# Shaping a Minibinder for an Arginine-Rich Acyltransferase Surface

How does a small protein hold on to a surface crowded with arginines? Their charged tips prefer water or an acidic partner, yet here they lie beside hydrophobic side chains and exposed backbone, which call for different chemistry. The target is an RTX toxin-activating lysine-acyltransferase from Alphaproteobacteria, possibly just one domain of it, and the binder has 66 residues.

Target sequence: MSLEREVTASSRCLPVREQTAVLGGVLWLCQHSDLHLNIPVGLLVNRVAASIELNQFRYFEDDNGVPVGFCNWAYLSDELLQEALAGEFLFKTDYWRSGENLFFPEMLAPFGHLRRIVRDIRENIVPRNQRGWSVRGQILAGDEDKPVRVHRFRNN

Starting binder: MKKKMTRKELLDKLKNSSPEELKEFFKEISDEDDEQADAIWDIGLEQSSSIKAALNFFSDYVEFVD

A model of the two together, with the target as the first chain:
């Protein structure tokens, strides 16, 4: 069974060596995702790098240490949430802790492990009786023809 | 209660069903309301078309009887 990466109980940023290890795993996952395969690397970095630095992510490996999942989150101001839900965002490090609205920019599970990731998020990240947000569409594929779809995740 | 089926039945369904049919099947077997099921479907199965990934995904929602 894959285990989430244990994050130290510290508000400080993750050491650079650990950040690069997680970035490598994210890139590895992307090559196995039809949705992410052609994403420009700069766009990928904008979606994940700050979260990895800030320890606002979960990273999942199987028993052999092979990456199977990644997800991250930001705490957005109302204004920045509205921009994110409209599909118009550029995530600077400052933005990831700008408010109280929980937003999930990236969720990678190309091998079918999404239920385990969603369960972990509900149990550990989404406050009870509150919700988190994500969007799907134009941003990931670079395909401006796909409509932006807004999703809510609830912890009931 | 999870839907019960054999591994062969699930594999056959995955091979022989359209994406639209598989989404309806997921909504039938998931323990989620429609909004949550749509979110999980959109995030999860749009990432890979492989039968192996789909088998892993659906295996968390059924009880195998073989």
């Amino acid at each position: 069974m894959s285990l989430e990466r244990e994050v130290t109980a510290s508000s400080r940023c993750l050491p650079v060596r650990e950040q690069t290890a997680v970035l490598g795993g994210v890139l590895w996952l992307c090559q196995h995702s039809d949705l992410h395969l052609n994403i420009p690397v700069g766009l990928l970095v904008n979606r994940v790098a700050a979260s990895i630095e800030l320890n606002q992510f979960r990273y999942f490996e199987d028993d052999n240490g092979v990456p199977v999942g990644f997800c991250n989150w930001a705490y957005l101001s109302d204004e920045l949430l509205q921009e994110a839900l409209a599909g118009e965002f550029l995530f600077k490090t400052d933005y990831w802790r700008s408010g109280e609205n929980l937003f999930f920019p990236e969720m990678l599970a190309p091998f079918g492990h999404l239920r385990r990731i969603v369960r972990d998020i509900r149990e550990n990240i989404v406050p009870r009786n509150q919700r988190g947000w994500s969007v799907r569409g134009q941003i990931l594929a670079g395909d401006e023809d796909k409509p932006v779809r807004v999703h809510r995740f609830r912890n009931n | 209660m999870k839907k019960k089926m054999t591994r062969k039945e699930l594999l056959d369904k995955l091979k022989n069903s359209s994406p639209e049919e598989l989404k309806e099947f997921f909504k039938e077997i998931s323990d989620e309301d429609d909004e949550q099921a749509d979110a999980i479907w959109d995030i999860g199965l749009e990432q890979s078309s492989s039968i192996k990934a789909a088998l892993n995904f659906f295996s968390d929602y059924v009880e195998f009887v073989d």

All structures and binding verdicts here are predictions from a modeled interface, not measurements. The binder docks mainly through its third and fourth helices and nearby loops. A script chooses the edits, always to the binder, and each trial is compared with the best design so far.

## Trial 1: Q36R+A53K

Q36R+A53K is disfavored by the calculation. Binder Q36, on helix 3, hydrogen-bonds to target R122 and the backbone of R152 and R154. Arginine keeps the R154 bond but puts positive charge beside R122, and nearby salt bridges to R154 disappear. On helix 4, K53 trades packing on target F111 for a salt bridge with target D34, apparently too little compensation.

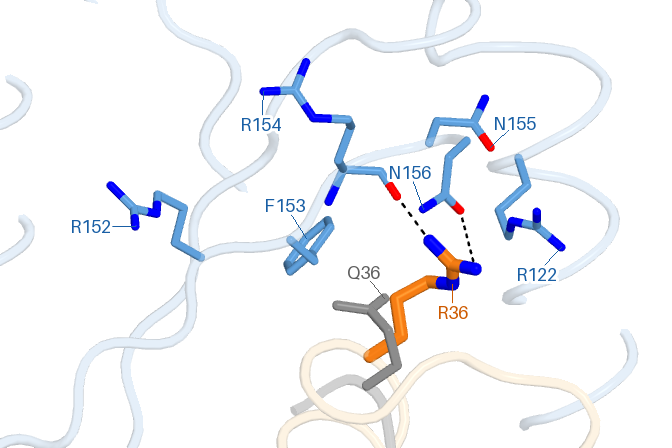
Q36R near target R122, F153 and R154, with the old side chain gray, the new one orange and target residues blue. Only one of the repeated predictions is pictured each time, with dashes for its possible hydrogen bonds; the description keeps to bonds found in a majority of the models.

## Trial 2: Q47V+Y61R

Q47V+Y61R is expected to reduce affinity sharply. Binder Q47, at the end of helix 3, hydrogen-bonds to the backbone of target M107 and A109. Valine's side chain cannot do so, and steady contact vanishes. Binder R61 still packs on target R115, as tyrosine does, but adds a like charge. The whole pose shifts.

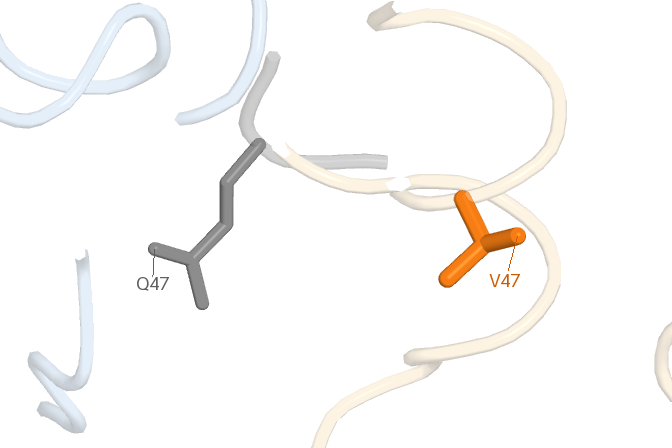
Q47V, with the old binder laid onto the new pose and no target residue close enough to draw.

## Trial 3: E46D+S48E

With E46D+S48E, the score is essentially unchanged. Binder E46, on helix 3, gives up its salt bridge with target R149, and the shorter aspartate hydrogen-bonds around target S33, D34 and L35, perhaps an even trade. Loop position 48 goes from grazing the target to no steady contact.

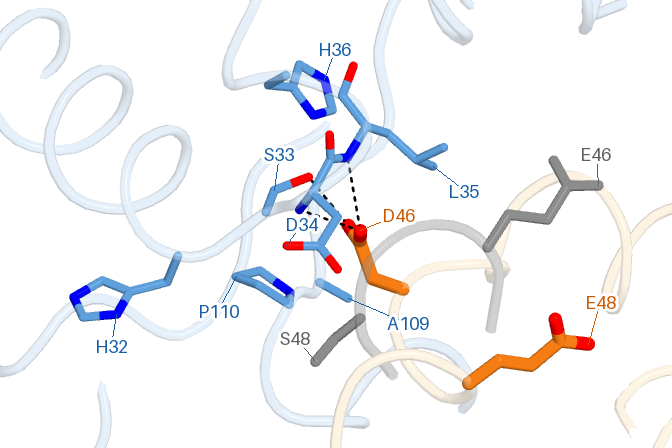
E46D and S48E beside target S33, D34, L35 and P110.

## Trial 4: E35R+S48A

E35R+S48A is far less likely to bind, by the model, which finds no reliable placement. Binder E35, on helix 3, pairs with target R152 and R154, so reversing its charge plausibly turns attraction into repulsion. S48 has little contact to lose.

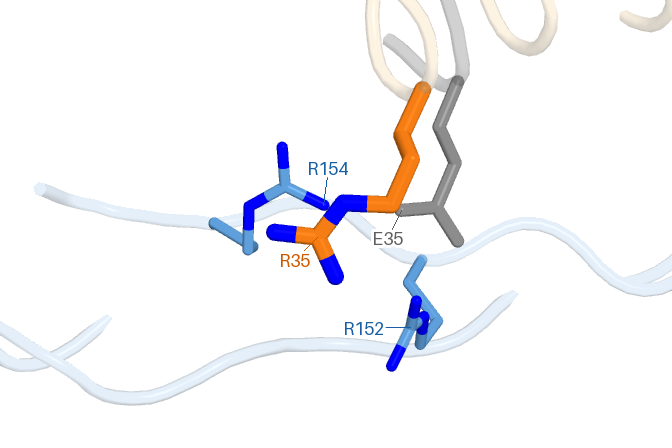
E35R near target R152 and R154, with the variant laid onto the earlier pose.

## Trial 5: E32R+I43R

The pair E32R+I43R is inferior by the score. The binder's loop residue 32 loses its salt bridge with target R122. On helix 3, I43 rests against target M107, L114 and F153. Arginine keeps some packing and finds hydrogen bonds, but brings charge into a hydrophobic patch and close to target R47, a likely cost.

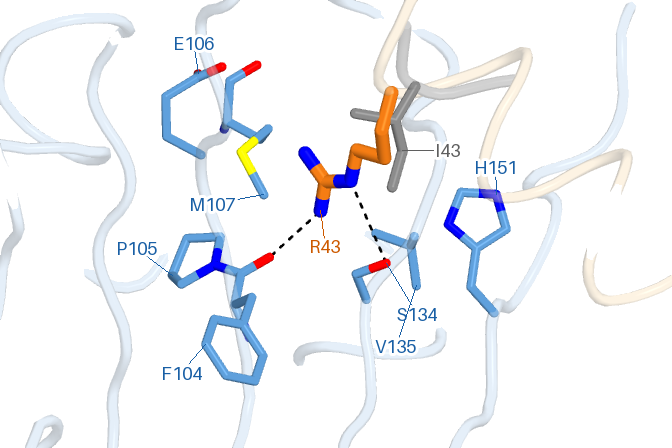
I43R among target F104, M107, S134 and H151.

## Trial 6: E46Q+Q47F

The calculation strongly disfavors E46Q+Q47F. Binder F47 only brushes target P110, while Q46 takes over the hydrogen bonds to the backbone of target M107 and A109 and loses the R149 salt bridge. Supplying those bonds from the neighboring position does not appear to be enough.

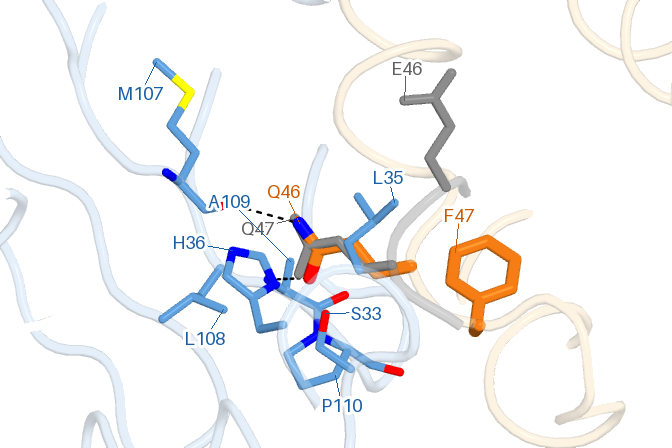
Q47F and E46Q near target M107, A109 and P110, with the old binder laid onto the new pose.

## Trial 7: F57P+D60L

F57P+D60L is expected to reduce affinity greatly, and no dependable pose emerges. Binder F57 shares a backbone hydrogen bond with target G112, and D60 pairs with target R116. Proline lacks a backbone NH and may distort helix 4, while leucine removes the charge. Either could be responsible.

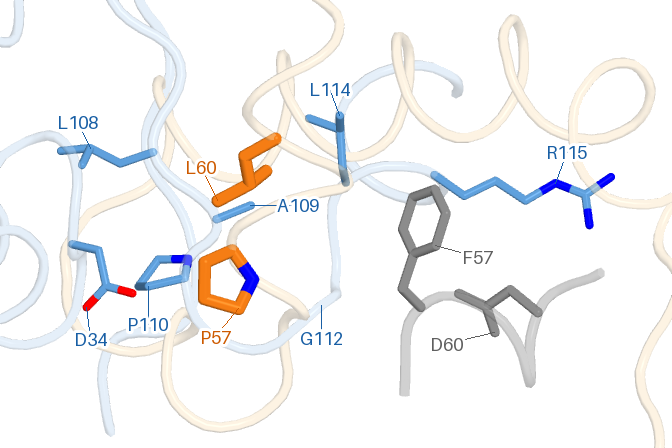
F57P and D60L near target G112, L114 and R115, with the variant laid onto the earlier pose.

## Trial 8: A39G+E46L

By the model, A39G+E46L is much less likely to bind, and its position is uncertain. Glycine removes the binder methyl group that rests on target H151 and F153, and may loosen helix 3. Leucine at 46 can replace neither glutamate's salt bridge nor the hydrogen bonds aspartate makes there.

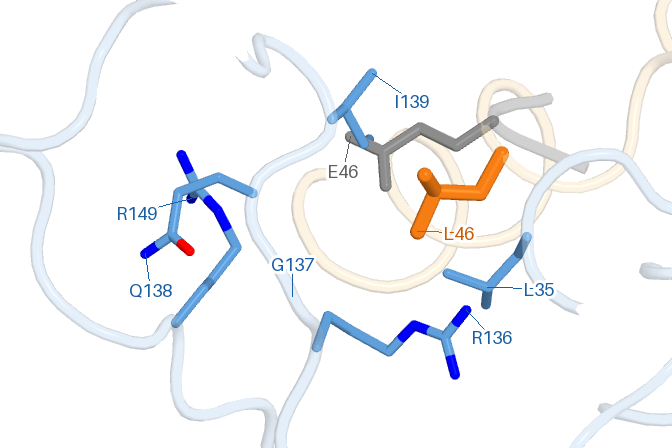
E46L near target L35, R136 and R149.

## Trial 9: D33P+D42N

D33P+D42N scores as inferior. The proline loses the binder loop's salt bridge with target R154. On helix 3, N42 still hydrogen-bonds to target R149 and H151, but lacks aspartate's charge. Giving up acids on this basic surface probably outweighs the salt bridges gained elsewhere.

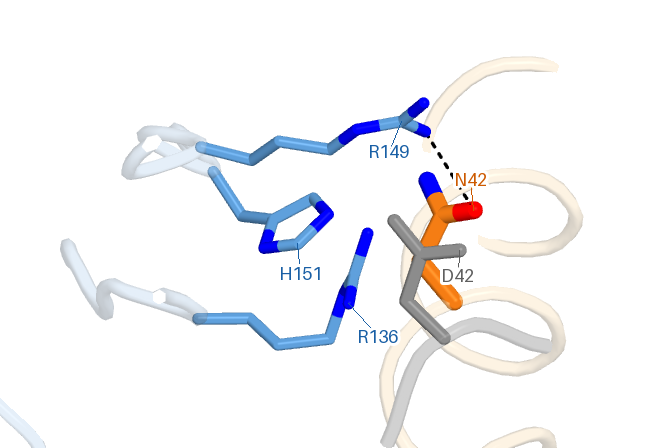
D42N beside target R136, R149 and H151.

## Trial 10: Q36N+I51L

Q36N+I51L is favored by the calculation and becomes the best design so far. The shorter amide at binder position 36 lets go of target R122 and R152, keeps the R154 backbone bond and packs on F153. Binder D33 now reaches target N156, E35 switches from R154 to R131, and I40 meets V118. This resettling may explain the gain, although I51L, on helix 4 and without steady target contact, could act indirectly.

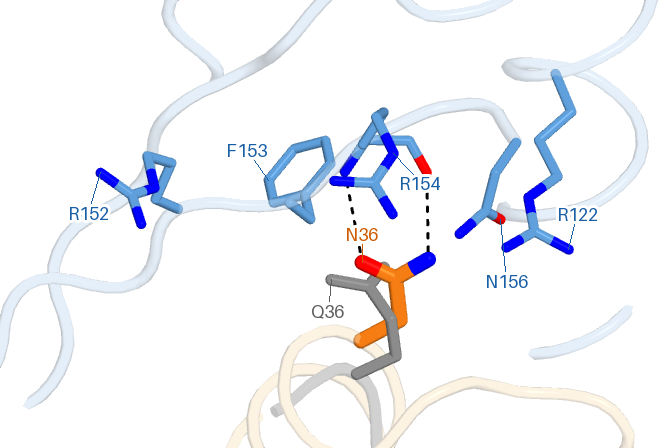
Q36N near target R122, F153 and R154.

## Trial 11: K52M+Y61M

K52M+Y61M is expected to reduce affinity. On the binder's helix 4, M52 skims target F111, where lysine has no steady contact. M61 still lies against target R115, but an aromatic ring may suit arginine's flat charged group better. Binder F57 also loses its backbone bond to target G112.

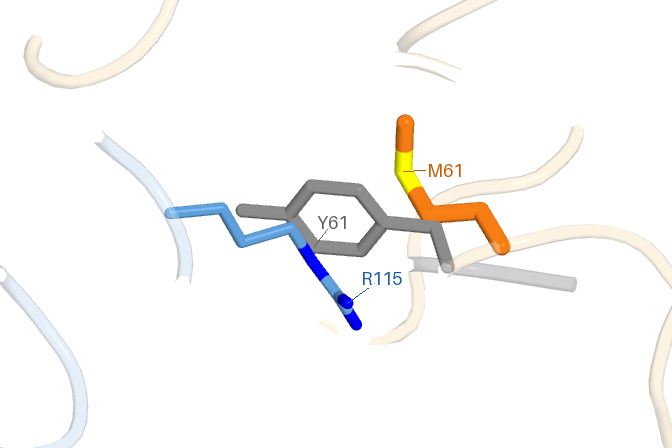
Y61M against target R115.

## Trial 12: E32L+Q47M

E32L+Q47M is far inferior by the score. Binder L32 abandons the salt bridge with target R122. M47 packs on target M107 and L108 but loses glutamine's hydrogen bonds, suggesting that similar length cannot stand in for an amide.

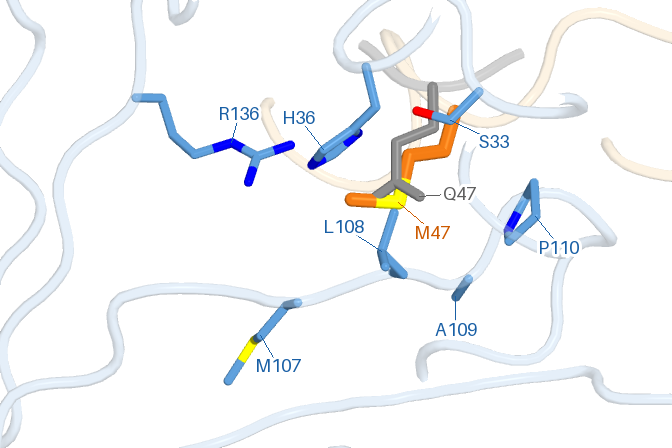
Q47M near target M107, L108 and A109.

## Trial 13: D42F+Q47N

The model rates D42F+Q47N less likely to bind. Binder F42 packs on target R149 and H151 without aspartate's salt bridge or hydrogen bond. N47 preserves the bonds to the backbone of target M107 and A109, which may be why this setback is milder than the earlier ones involving position 47.

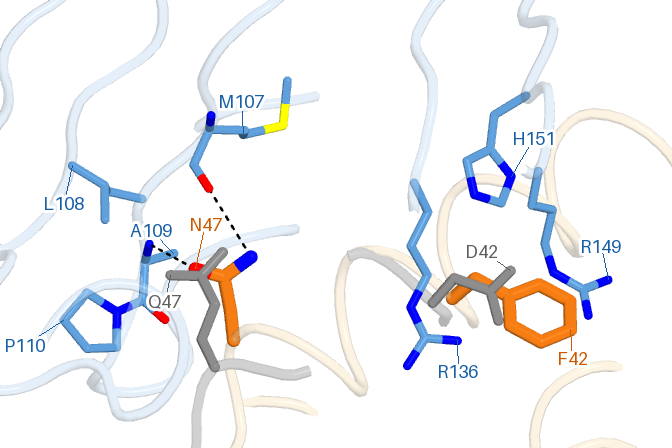
Q47N and D42F near target M107, A109, R149 and H151.

## Trial 14: G44A+S48F

G44A+S48F is expected to enhance affinity, and both edits carry forward. Binder position 44 only grazes target L114 before and after, while F48 lightly touches the target's A109, P110 and G112. Such faint contacts explain little. Alanine may steady helix 3, and the ring may cover some of the target loop.

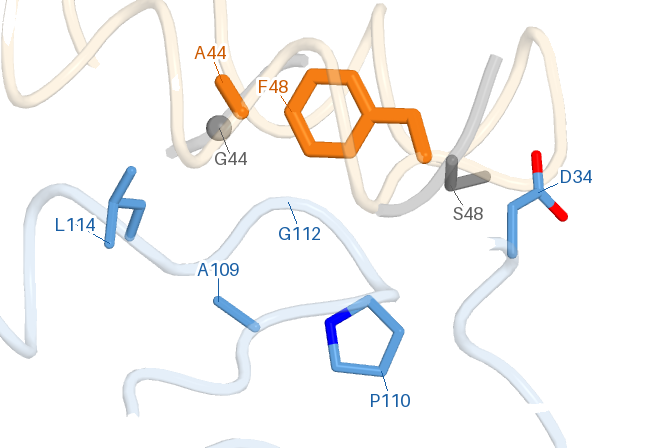
S48F and G44A near target P110, G112 and L114.

## Trial 15: D33S+E35F

The calculation disfavors D33S+E35F. Binder S33 loses the hydrogen bond to target N156. F35 still packs on target R152 but cannot form glutamate's salt bridge, again hinting that charge matters here.

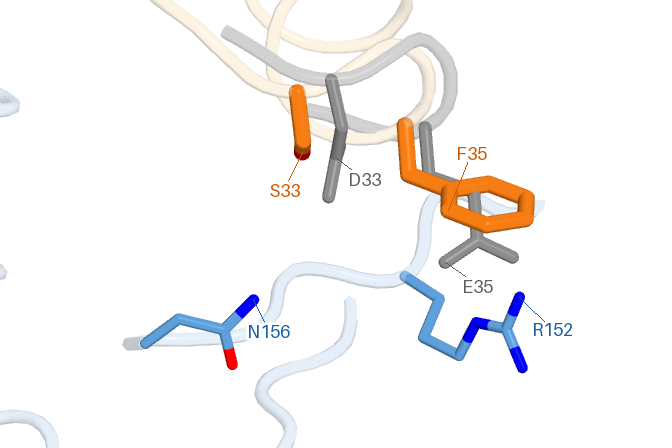
E35F and D33S near target R152 and N156.

## Trial 16: E46D+S49T

E46D+S49T leaves predicted affinity about level, so neither edit is kept. Binder E46 now pairs with target R136 and R149, and aspartate retains both. In the following loop, T49 exchanges serine's bond to the target H32 backbone for packing on S33 and D34.

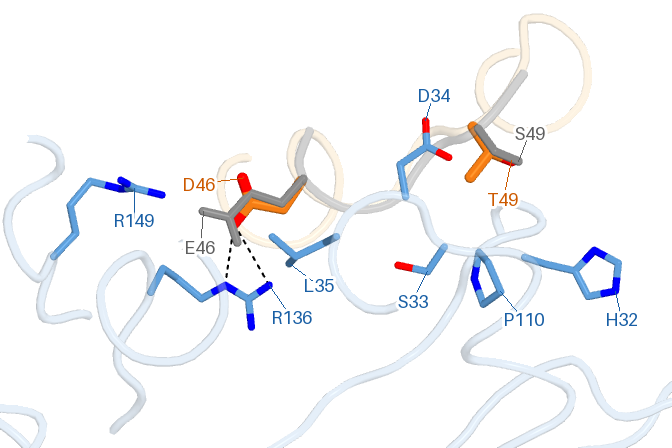
E46D and S49T near target S33, D34, R136 and R149.

## Trial 17: S49R+F57Y

S49R+F57Y is inferior by the score. Binder R49 leaves the target H32 backbone for that of Q31 and gains a salt bridge with target D34. Y57 keeps phenylalanine's packing on target G112 and L114 but loses the backbone bond to G112. These mixed changes offer no clear explanation.

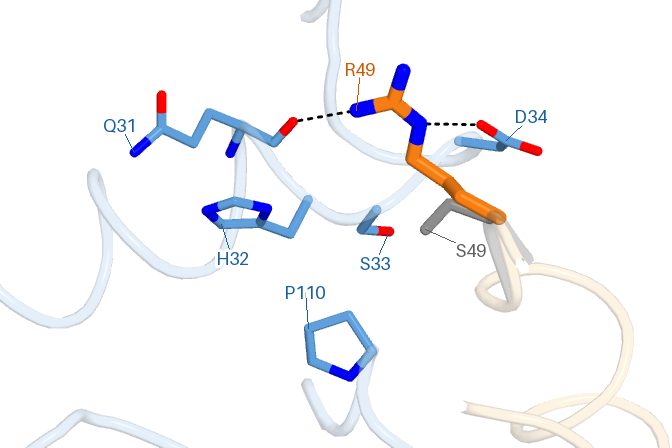
S49R beside target Q31, H32, S33 and D34.

## Trial 18: D31G+W41F

D31G+W41F is superior by the score and becomes the best design so far. The binder's loop residue 31 loses a faint touch with target R115, and position 41, on helix 3, has no steady target contact either way. The contacts do not explain the gain, which might arise within the binder's own fold.

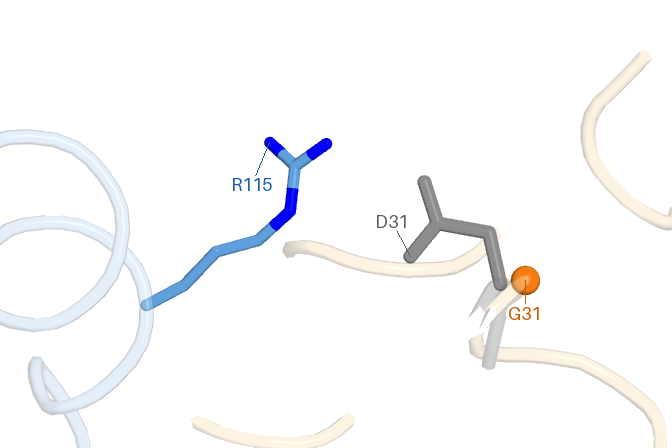
D31G near target R115.

## Trial 19: E35R+Q47K

E35R+Q47K is heavily disfavored by the calculation, with no trustworthy pose. Arginine at binder position 35 would face target R131 and R152 in place of an acid, while lysine removes the amide that holds the backbone of target M107 and A109. Both plausibly contribute.

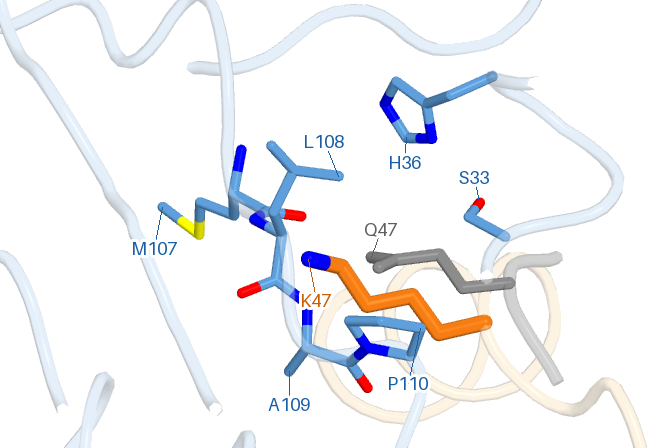
Q47K near target M107, L108 and A109, with the variant laid onto the earlier pose.

## What this target wants from a binder

The overall best design comes from trial 18 and carries Q36N+I51L, G44A+S48F and D31G+W41F. It is predicted to bind far better than the start, with a confidently modeled interface.

Final binder: MKKKMTRKELLDKLKNSSPEELKEFFKEISGEDDENADAIFDIALEQFSSLKAALNFFSDYVEFVD

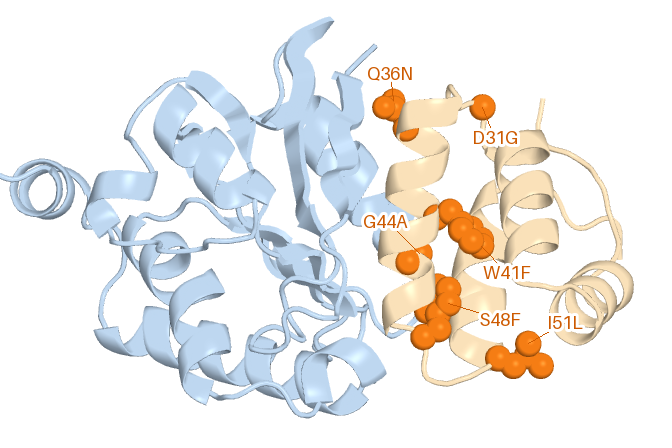
The final complex, with the target pale blue, the binder pale orange and side chains that differ from the start as orange spheres.

Because edits come in pairs, single-position lessons remain inferences. The predictions favor acids facing the target's arginines: binder E32 at R122, E35 at R131 and R152, D42 at R149, and either glutamate or aspartate at 46, near R136. Binder D33 adds a hydrogen bond to target N156.

They also favor amides against exposed target backbone, with binder N36 at R154 and especially Q47 at M107 and A109. Every trial replacing Q47 fares worse.

Nonpolar packing completes the modeled interface. Binder A39 meets target H151, I40 meets V118, and I43 rests on M107 and L114. Binder F48, A53 and F57 cover the target's F111, G112 and L114, while Y61 lies against R115.

The predictions argue against adding positive charge near the arginines, exchanging paired acids for hydrophobic residues, and placing proline or glycine at helical contact positions. Each favored pair includes a residue with little or no target contact, so the binder's supporting positions deserve attention too.